The target was a response regulator from Enhydrobacter sp., possibly just one domain of the protein, and the binder was a helical miniprotein of 90 residues.

Target sequence: MASFNNPKAGQDPGRLDGLNILVAEDDFVIAEYVRTVIEWAGGSAIGPAAMVANARTLAMTEPLDGAVLDIQLRDGDAVPIMDLLDSRGVPFVVLTGHAHTVLPNRFHHAPYLAKPFEEAELIRRLAEALEYGRAPLPAWRHMTSRARGNC

Starting binder sequence: DERRRRRRAYREIKRIIIKFMLHIYEHSPELRRPVVDISQSMRRRRDPDGNVEVLIEIFRELVREVAELGDPEAIEVFERVVDEVERVLQ

Co-folded model of the target and the binder:
Amino acid sequence: MASFNNPKAGQDPGRLDGLNILVAEDDFVIAEYVRTVIEWAGGSAIGPAAMVANARTLAMTEPLDGAVLDIQLRDGDAVPIMDLLDSRGVPFVVLTGHAHTVLPNRFHHAPYLAKPFEEAELIRRLAEALEYGRAPLPAWRHMTSRARGNC
Amino acid sequence: DERRRRRRAYREIKRIIIKFMLHIYEHSPELRRPVVDISQSMRRRRDPDGNVEVLIEIFRELVREVAELGDPEAIEVFERVVDEVERVLQ
């Protein structure tokens, strides 16, 4: 068996090579940990943003391949960011912790990651999200709905 | 090349250190504020050119805080972290 075909999750630096990953997390230590793991895996962390307002701006303006989002941020929940990312076809992982915010069913497709988490699990959940983020129905639905007729 | 390898080593050492910081942050309530302060210092002193000495200096600050608390579990985790960092520096 080729060792290349048997990757050890989180022990495969470069798994995120060239990817831009938005980080929305209001806990500074956790945000820096997530940034460090993304960079170690070859990616670029956009943010981290502690505020919904800042994360929305980044989600509108930056070339993003994925995102890691806490459910609760300093100024509100992350649902508006999730909706924006879905509209752009950007997959995301949801961080869960002590907050018990119930997310709408439309976000149950996103992998969830409980705090505390290991770096390997973060990378694995991001990889799962990247595989699901291109689901044709959500992306084509936004494009074909013409609900954006005014856009 | 050597610059690319230096940056990769820097990132690996940073990963090791911040993983230890997160562990301490989650398991030692008395060290939460010191870990926040050290993490902020690490962000402020970020070196895109891969200056490992800055990371080692930050790590020594964390070690001092852990040693002052005297938590044997944290000290044991620290000793493993030192071994990992030294291996990367070789």

The starting design laid its first two helices against a target helix running from about Phe28 to Trp40. Along binder helix 1, Glu12 hydrogen-bonded to the target's Trp40, while Arg15 rested on that ring and formed a salt bridge with Glu119. The binder's Lys14, Ile18 and Leu22 between them covered the target's Glu32, Tyr33 and Thr36, Lys19 lay against Glu119, and Tyr25 reached Asp27 and Val29. From binder helix 2, Val35 and Val36 met the target's Val29, and Ser39, Gln40 and Arg43 gathered around its Phe28.

All the structures and binding outcomes described here were computed, and none was measured. Each candidate was built from, and compared with, the best design up to that point, called the reference.

## Candidate 1: Arg43Glu

Arg43Glu, in binder helix 2, was predicted to be harmless, ranking level with the reference. The arginine had leaned on the target's Phe28 and paired with Glu32, but had also sat close to the like charge of Arg35. The glutamate kept only a packing contact with Glu32. Relief from repulsion may have offset the lost salt bridge and packing. The swap was not kept.

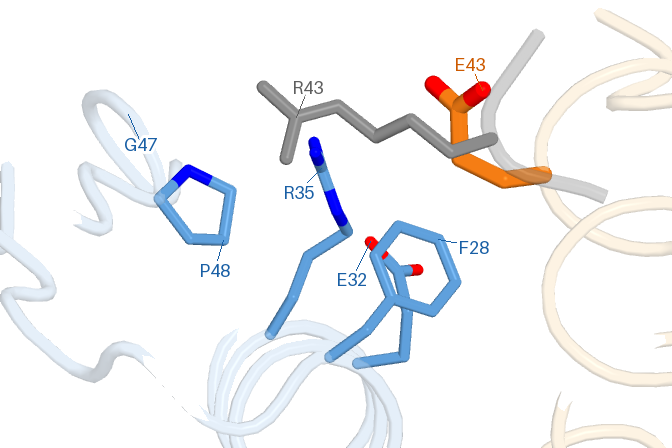
Arg43Glu beside the target's Phe28, Glu32 and Arg35, with the old side chain gray, the new one orange and target residues blue. Each close-up shows one of several predicted models, with close polar atoms joined by dashes; the text follows the consensus of the predictions, so the two can differ.

## Candidate 2: Tyr25Leu and Gln40Phe

With Tyr25Leu and Gln40Phe, the binder scored far below the reference. Tyr25 had lain against the target's Asp27 and Val29, hydrogen-bonding to the aspartate, and Gln40 had touched Phe28. The candidate had no reliable placement, so its new contacts could not be read. Leucine cannot supply that hydrogen bond, which is one plausible cost, but the effects of the two swaps could not be separated.

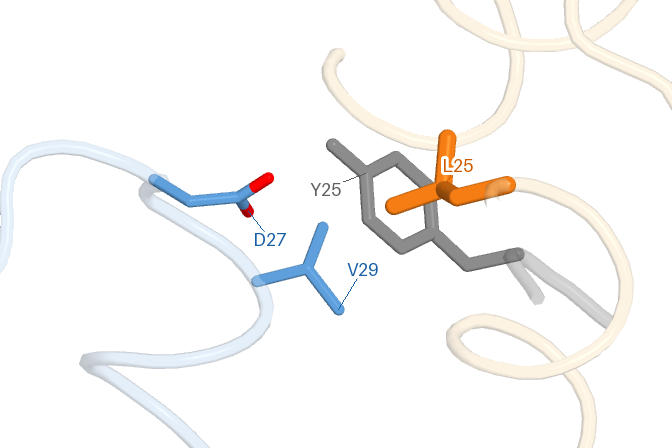
Tyr25Leu with the target's Asp27 and Val29.

## Candidate 3: Glu12Val and Arg15Ser

Glu12Val and Arg15Ser together were predicted to diminish binding sharply. Both positions, a turn apart on helix 1, had engaged the target's Trp40, and Arg15 had also paired with Glu119. How the altered binder would sit was uncertain. Valine has no hydrogen-bonding side chain and serine is too short to cover an indole ring, so the pair probably left this end of the interface with little to hold it.

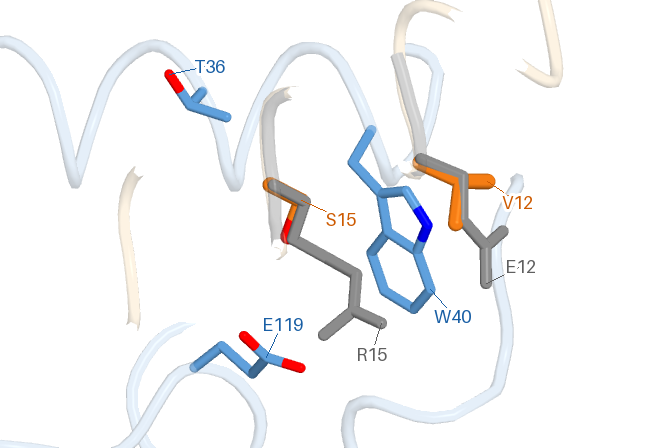
Arg15Ser and Glu12Val, laid onto the earlier design's pose, near the target's Thr36, Trp40 and Glu119.

## Candidate 4: Glu12Val and Gln40Ser

Pairing Glu12Val with Gln40Ser also ranked much lower. These swaps altered the residues facing two target aromatics, Trp40 and Phe28, and no dependable pose emerged. Glu12Val had now appeared in two poor candidates, which cast suspicion on it, although each time it had company.

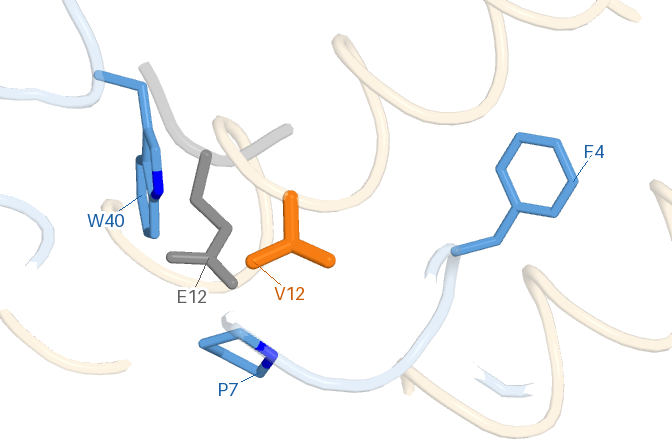
Glu12Val with the target's Phe4, Pro7 and Trp40.

## Candidate 5: Arg15Pro and Tyr25Val

The combination of Arg15Pro and Tyr25Val was predicted to be very harmful. It replaced the residue lying on the target's Trp40 and Glu119 along with the one reaching Asp27 and Val29, and the binder could not be placed with confidence. Proline interrupts a helix's backbone hydrogen bonds, and valine has neither the reach nor the hydroxyl of tyrosine, so either might have been responsible.

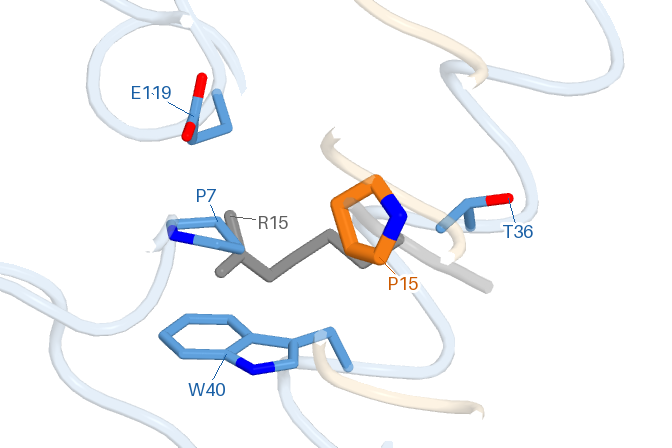
Arg15Pro near the target's Pro7, Thr36, Trp40 and Glu119.

## Candidate 6: Arg8Asn and Glu26Asp

A binder carrying Arg8Asn and Glu26Asp scored well below the reference, by a large margin. Arg8 had made no consistent contact with the target, Glu26 had only grazed Pro116, and the new pose was unreliable, so the contacts did not explain the result. Asparagine and aspartate both favor helices less than the residues they replaced, and a less stable helix 1 is one possibility.

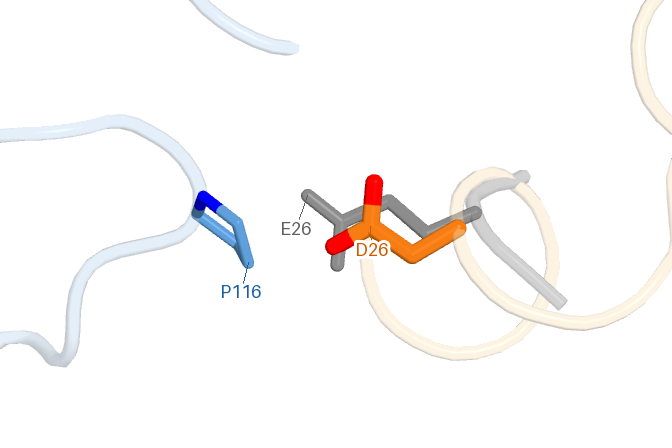
Glu26Asp beside the target's Pro116.

## Candidate 7: Tyr25Arg

On its own, Tyr25Arg ranked lower than the reference. An arginine might in principle have paired with the target's Asp27, but no trustworthy arrangement was found. The tyrosine probably suited this spot because it offered both a flat surface for Val29 and a hydroxyl for Asp27, a combination that leucine, valine and arginine all lack.

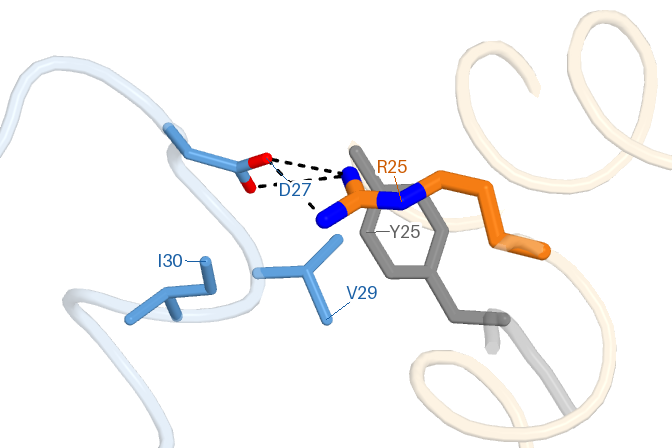
Tyr25Arg with the target's Asp27, Val29 and Ile30.

## Candidate 8: Glu12Thr

The single swap Glu12Thr was predicted to diminish binding. Glutamate had accepted a hydrogen bond from the target's Trp40, whereas the threonine variant had no well-defined pose. Threonine is polar, but it may have been too short to reach the indole, and its branched side chain is less comfortable in a helix.

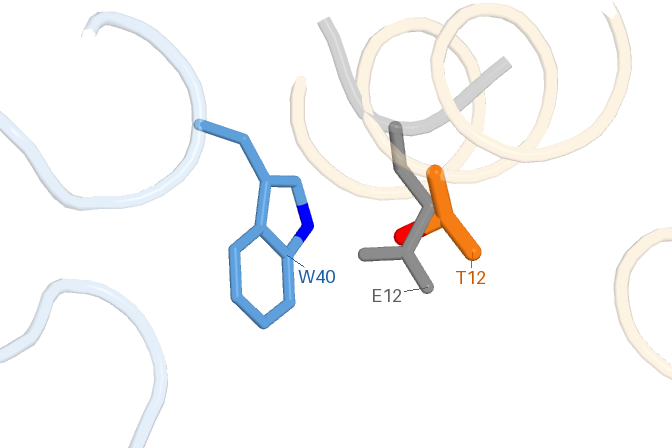
Glu12Thr next to the target's Trp40.

## Candidate 9: Glu12Arg

Glu12Arg scored far below the reference, again with the binder's position unresolved. Arginine has ample length but cannot stand in for glutamate as an acceptor for the target's Trp40. It also added positive charge to a stretch of helix 1 already crowded with arginines, so the glutamate may have mattered for charge balance within the binder as well.

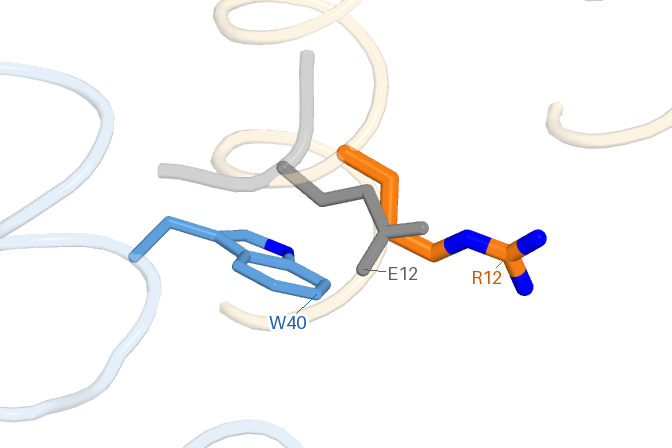
Glu12Arg next to the target's Trp40.

## Candidate 10: Arg15Pro

Taken alone, Arg15Pro was predicted to be strongly harmful. The arginine's contacts with the target's Trp40 and Glu119 gave way to no credible pose. Proline was therefore enough to produce a loss like that of candidate 5, though this did not show that arginine was required, since a proline could have distorted the main binding helix. The starting design remained the reference.

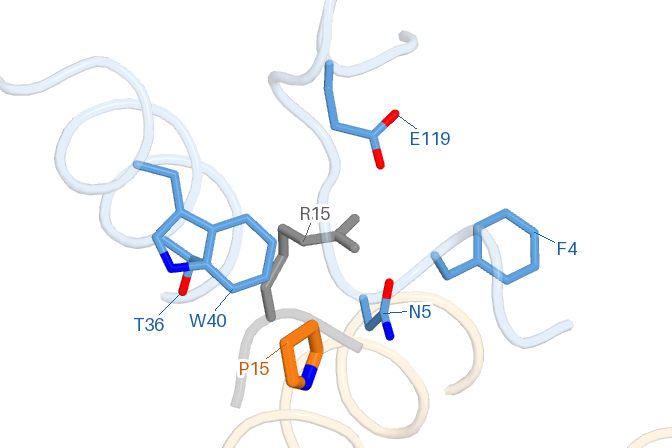
Arg15Pro with the target's Phe4, Asn5, Thr36, Trp40 and Glu119.

## Candidate 11: Arg11Leu

Arg11Leu ranked far higher and became the new reference. The arginine, on helix 1, had only brushed the target's Glu39 and Trp40, while the leucine settled against Glu39. Despite the nearby acid, a compact nonpolar side chain evidently suited the position, perhaps by covering the glutamate's aliphatic stem. The contact change was small for so large a gain, and thinning the binder's cluster of positive charges may have contributed.

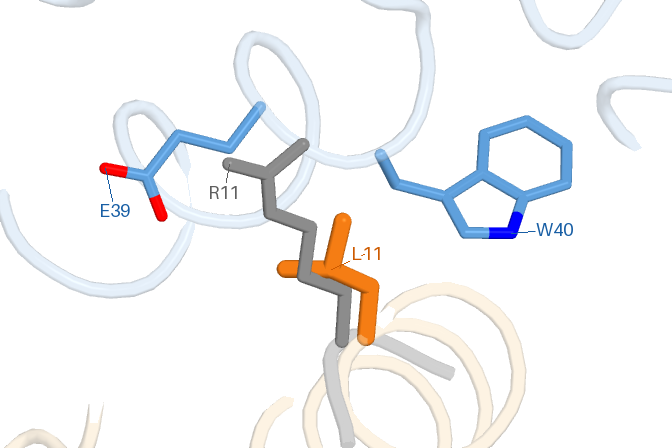
Arg11Leu beside the target's Glu39 and Trp40.

## Candidate 12: Leu22Tyr

Adding Leu22Tyr was predicted to boost binding, and it was carried forward with Leu11. Leucine had touched only the target's Tyr33. Tyrosine kept that contact and extended to Ile30 and Pro116, and the binder's Glu26 now rested against Pro116 too. The larger ring appeared to fill a nonpolar space between the target's helix and the neighboring loop.

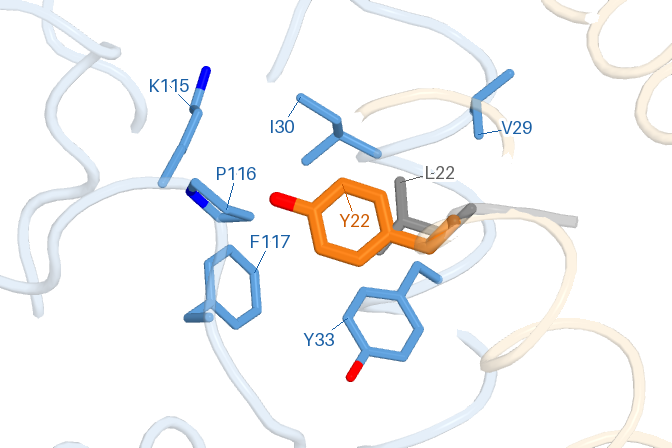
Leu22Tyr among the target's Val29, Ile30, Tyr33, Lys115, Pro116 and Phe117.

## Candidate 13: Lys19Tyr

Lys19Tyr scored below the updated reference. There, the lysine had only skimmed the target's Tyr33, Glu118 and Glu119. The tyrosine lay against Tyr33 and the stretch from Phe4 to Pro7, and hydrogen-bonded to Glu118 and the backbone of Asn5, while the binder's Ile18 lost touch with Glu32. A richer set of contacts thus did not mean a better design. Removing a positive charge beside the glutamates may have outweighed the added packing, and lysine was retained.

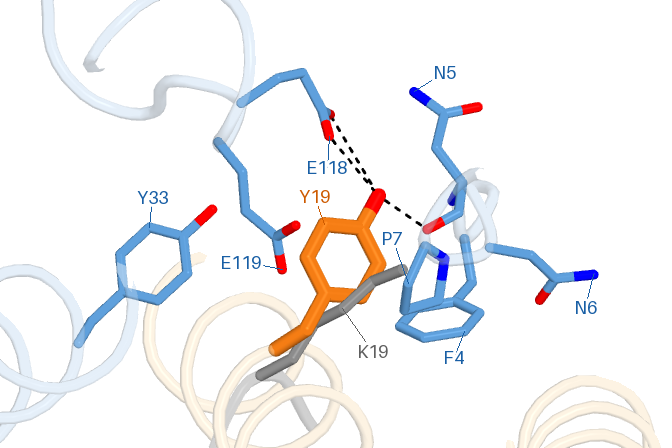
Lys19Tyr with the target's Phe4 through Pro7, Tyr33, Glu118 and Glu119.

## Candidate 14: Glu12Ile and Gln40Trp

Together, Glu12Ile and Gln40Trp ranked far lower than the reference. Isoleucine traded the hydrogen bond to the target's Trp40 for packing, and the new tryptophan lay on Phe28 as glutamine had. Elsewhere, the binder's Lys14 came away from Thr36, and both Ile18 and Arg43 from Glu32. This suggested that the swaps had shifted the binder and loosened the middle of the interface, though neither could be blamed individually.

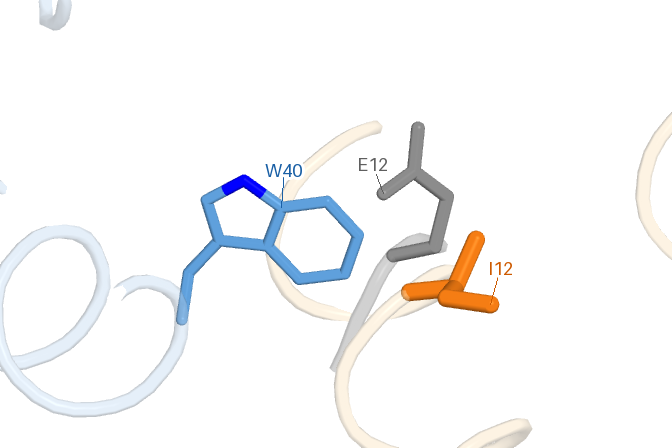
Glu12Ile against the target's Trp40.

## Candidate 15: Arg15Leu and Ile18Val

Arg15Leu with Ile18Val was predicted to be helpful, and both swaps entered the reference. Leu15 gave up the salt bridge to the target's Glu119 but still packed against it and Trp40, and additionally reached Pro7, Thr36 and Val37. Val18 kept Tyr33 and Thr36 while releasing Glu32. Nearby, the binder's Ile16 met Pro7, and Lys19 gained packing on Tyr33 and a hydrogen bond to the Asn5 backbone.

Leucine plausibly fitted a largely nonpolar pocket while preserving the helix, and the smaller valine may have allowed closer seating, but the credit belonged to the pair. Glu12 lost its hydrogen bond to Trp40, so that bond was not indispensable in this setting.

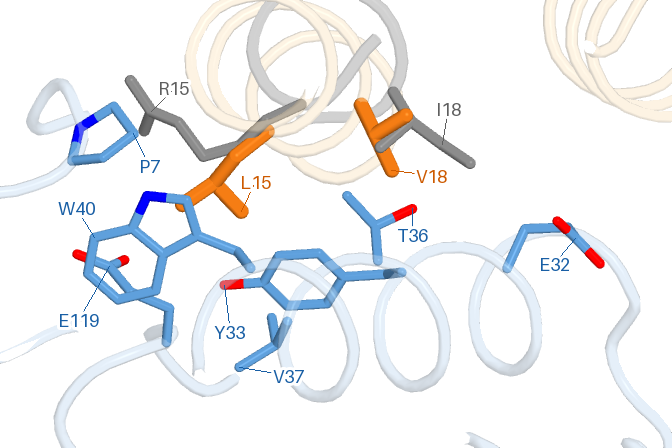
Arg15Leu and Ile18Val with the target's Pro7, Glu32, Tyr33, Thr36, Val37, Trp40 and Glu119.

## Candidate 16: Asp1Pro

Asp1Pro scored about the same as the reference and was not adopted. Neither residue made lasting contact with the target. At the binder's very first position, a proline presumably had no helix to interrupt.

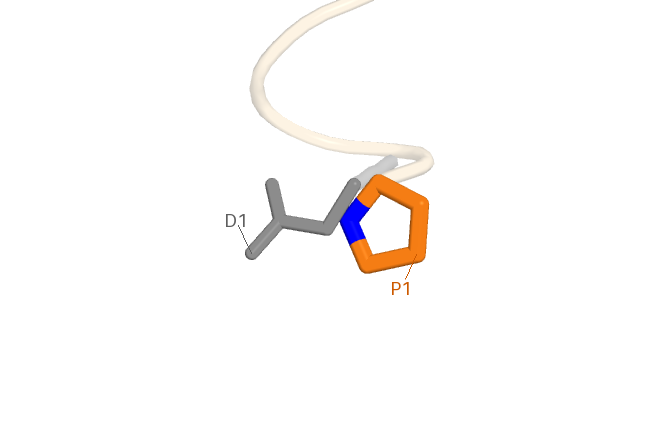
Asp1Pro, with no target residue near enough to be drawn.

## The resulting design

The best design was candidate 15, carrying Arg11Leu, Arg15Leu, Ile18Val and Leu22Tyr. It ranked far higher than the start, and its interface was predicted with confidence.

Final binder sequence: DERRRRRRAYLEIKLIIVKFMYHIYEHSPELRRPVVDISQSMRRRRDPDGNVEVLIEIFRELVREVAELGDPEAIEVFERVVDEVERVLQ

In this model, the binder's Lys14 formed a salt bridge with the target's Glu39, and Lys19 paired with Glu118 and Glu119. The target's N-terminal segment also lay against the binder, with Phe4 meeting Phe20 and His23 of helix 1 and Val77, Arg80 and Val81 of helix 4. No swap probed those positions.

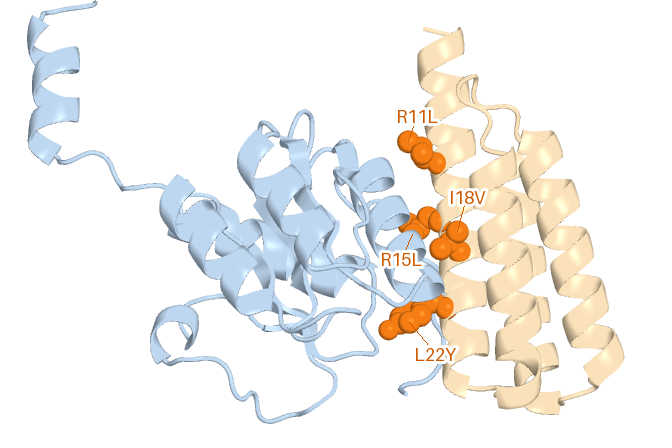
The whole final complex, with the target pale blue, the binder pale orange and side chains that differ from the start as orange spheres.

## What the predictions favored

The predictions favored a continuous helix 1 presenting a nonpolar stripe to the target. That meant leucine at binder position 11 against Glu39 and Trp40, leucine at 15 in the pocket by Val37 and Trp40, accompanied by valine at 18, and tyrosine at 22 between Ile30, Tyr33 and Pro116. Around the stripe they preferred tyrosine at 25 for Asp27 and Val29, lysine at 19 beside the acidic Glu118 and Glu119, and glutamate at 12, even though its hydrogen bond did not persist. Helix 2 covered Phe28 and Val29, and its position 43 tolerated either charge.

They disfavored proline within helix 1 and every replacement tried for binder Glu12 or Tyr25. Changes to Gln40, and the shorter polar residues at 8 and 26, also fared badly, though only ever in pairs. Added bulk was favored where it appeared to fill a nonpolar gap, as at 22, and disfavored where it displaced a charge suited to its neighbors, as at 19.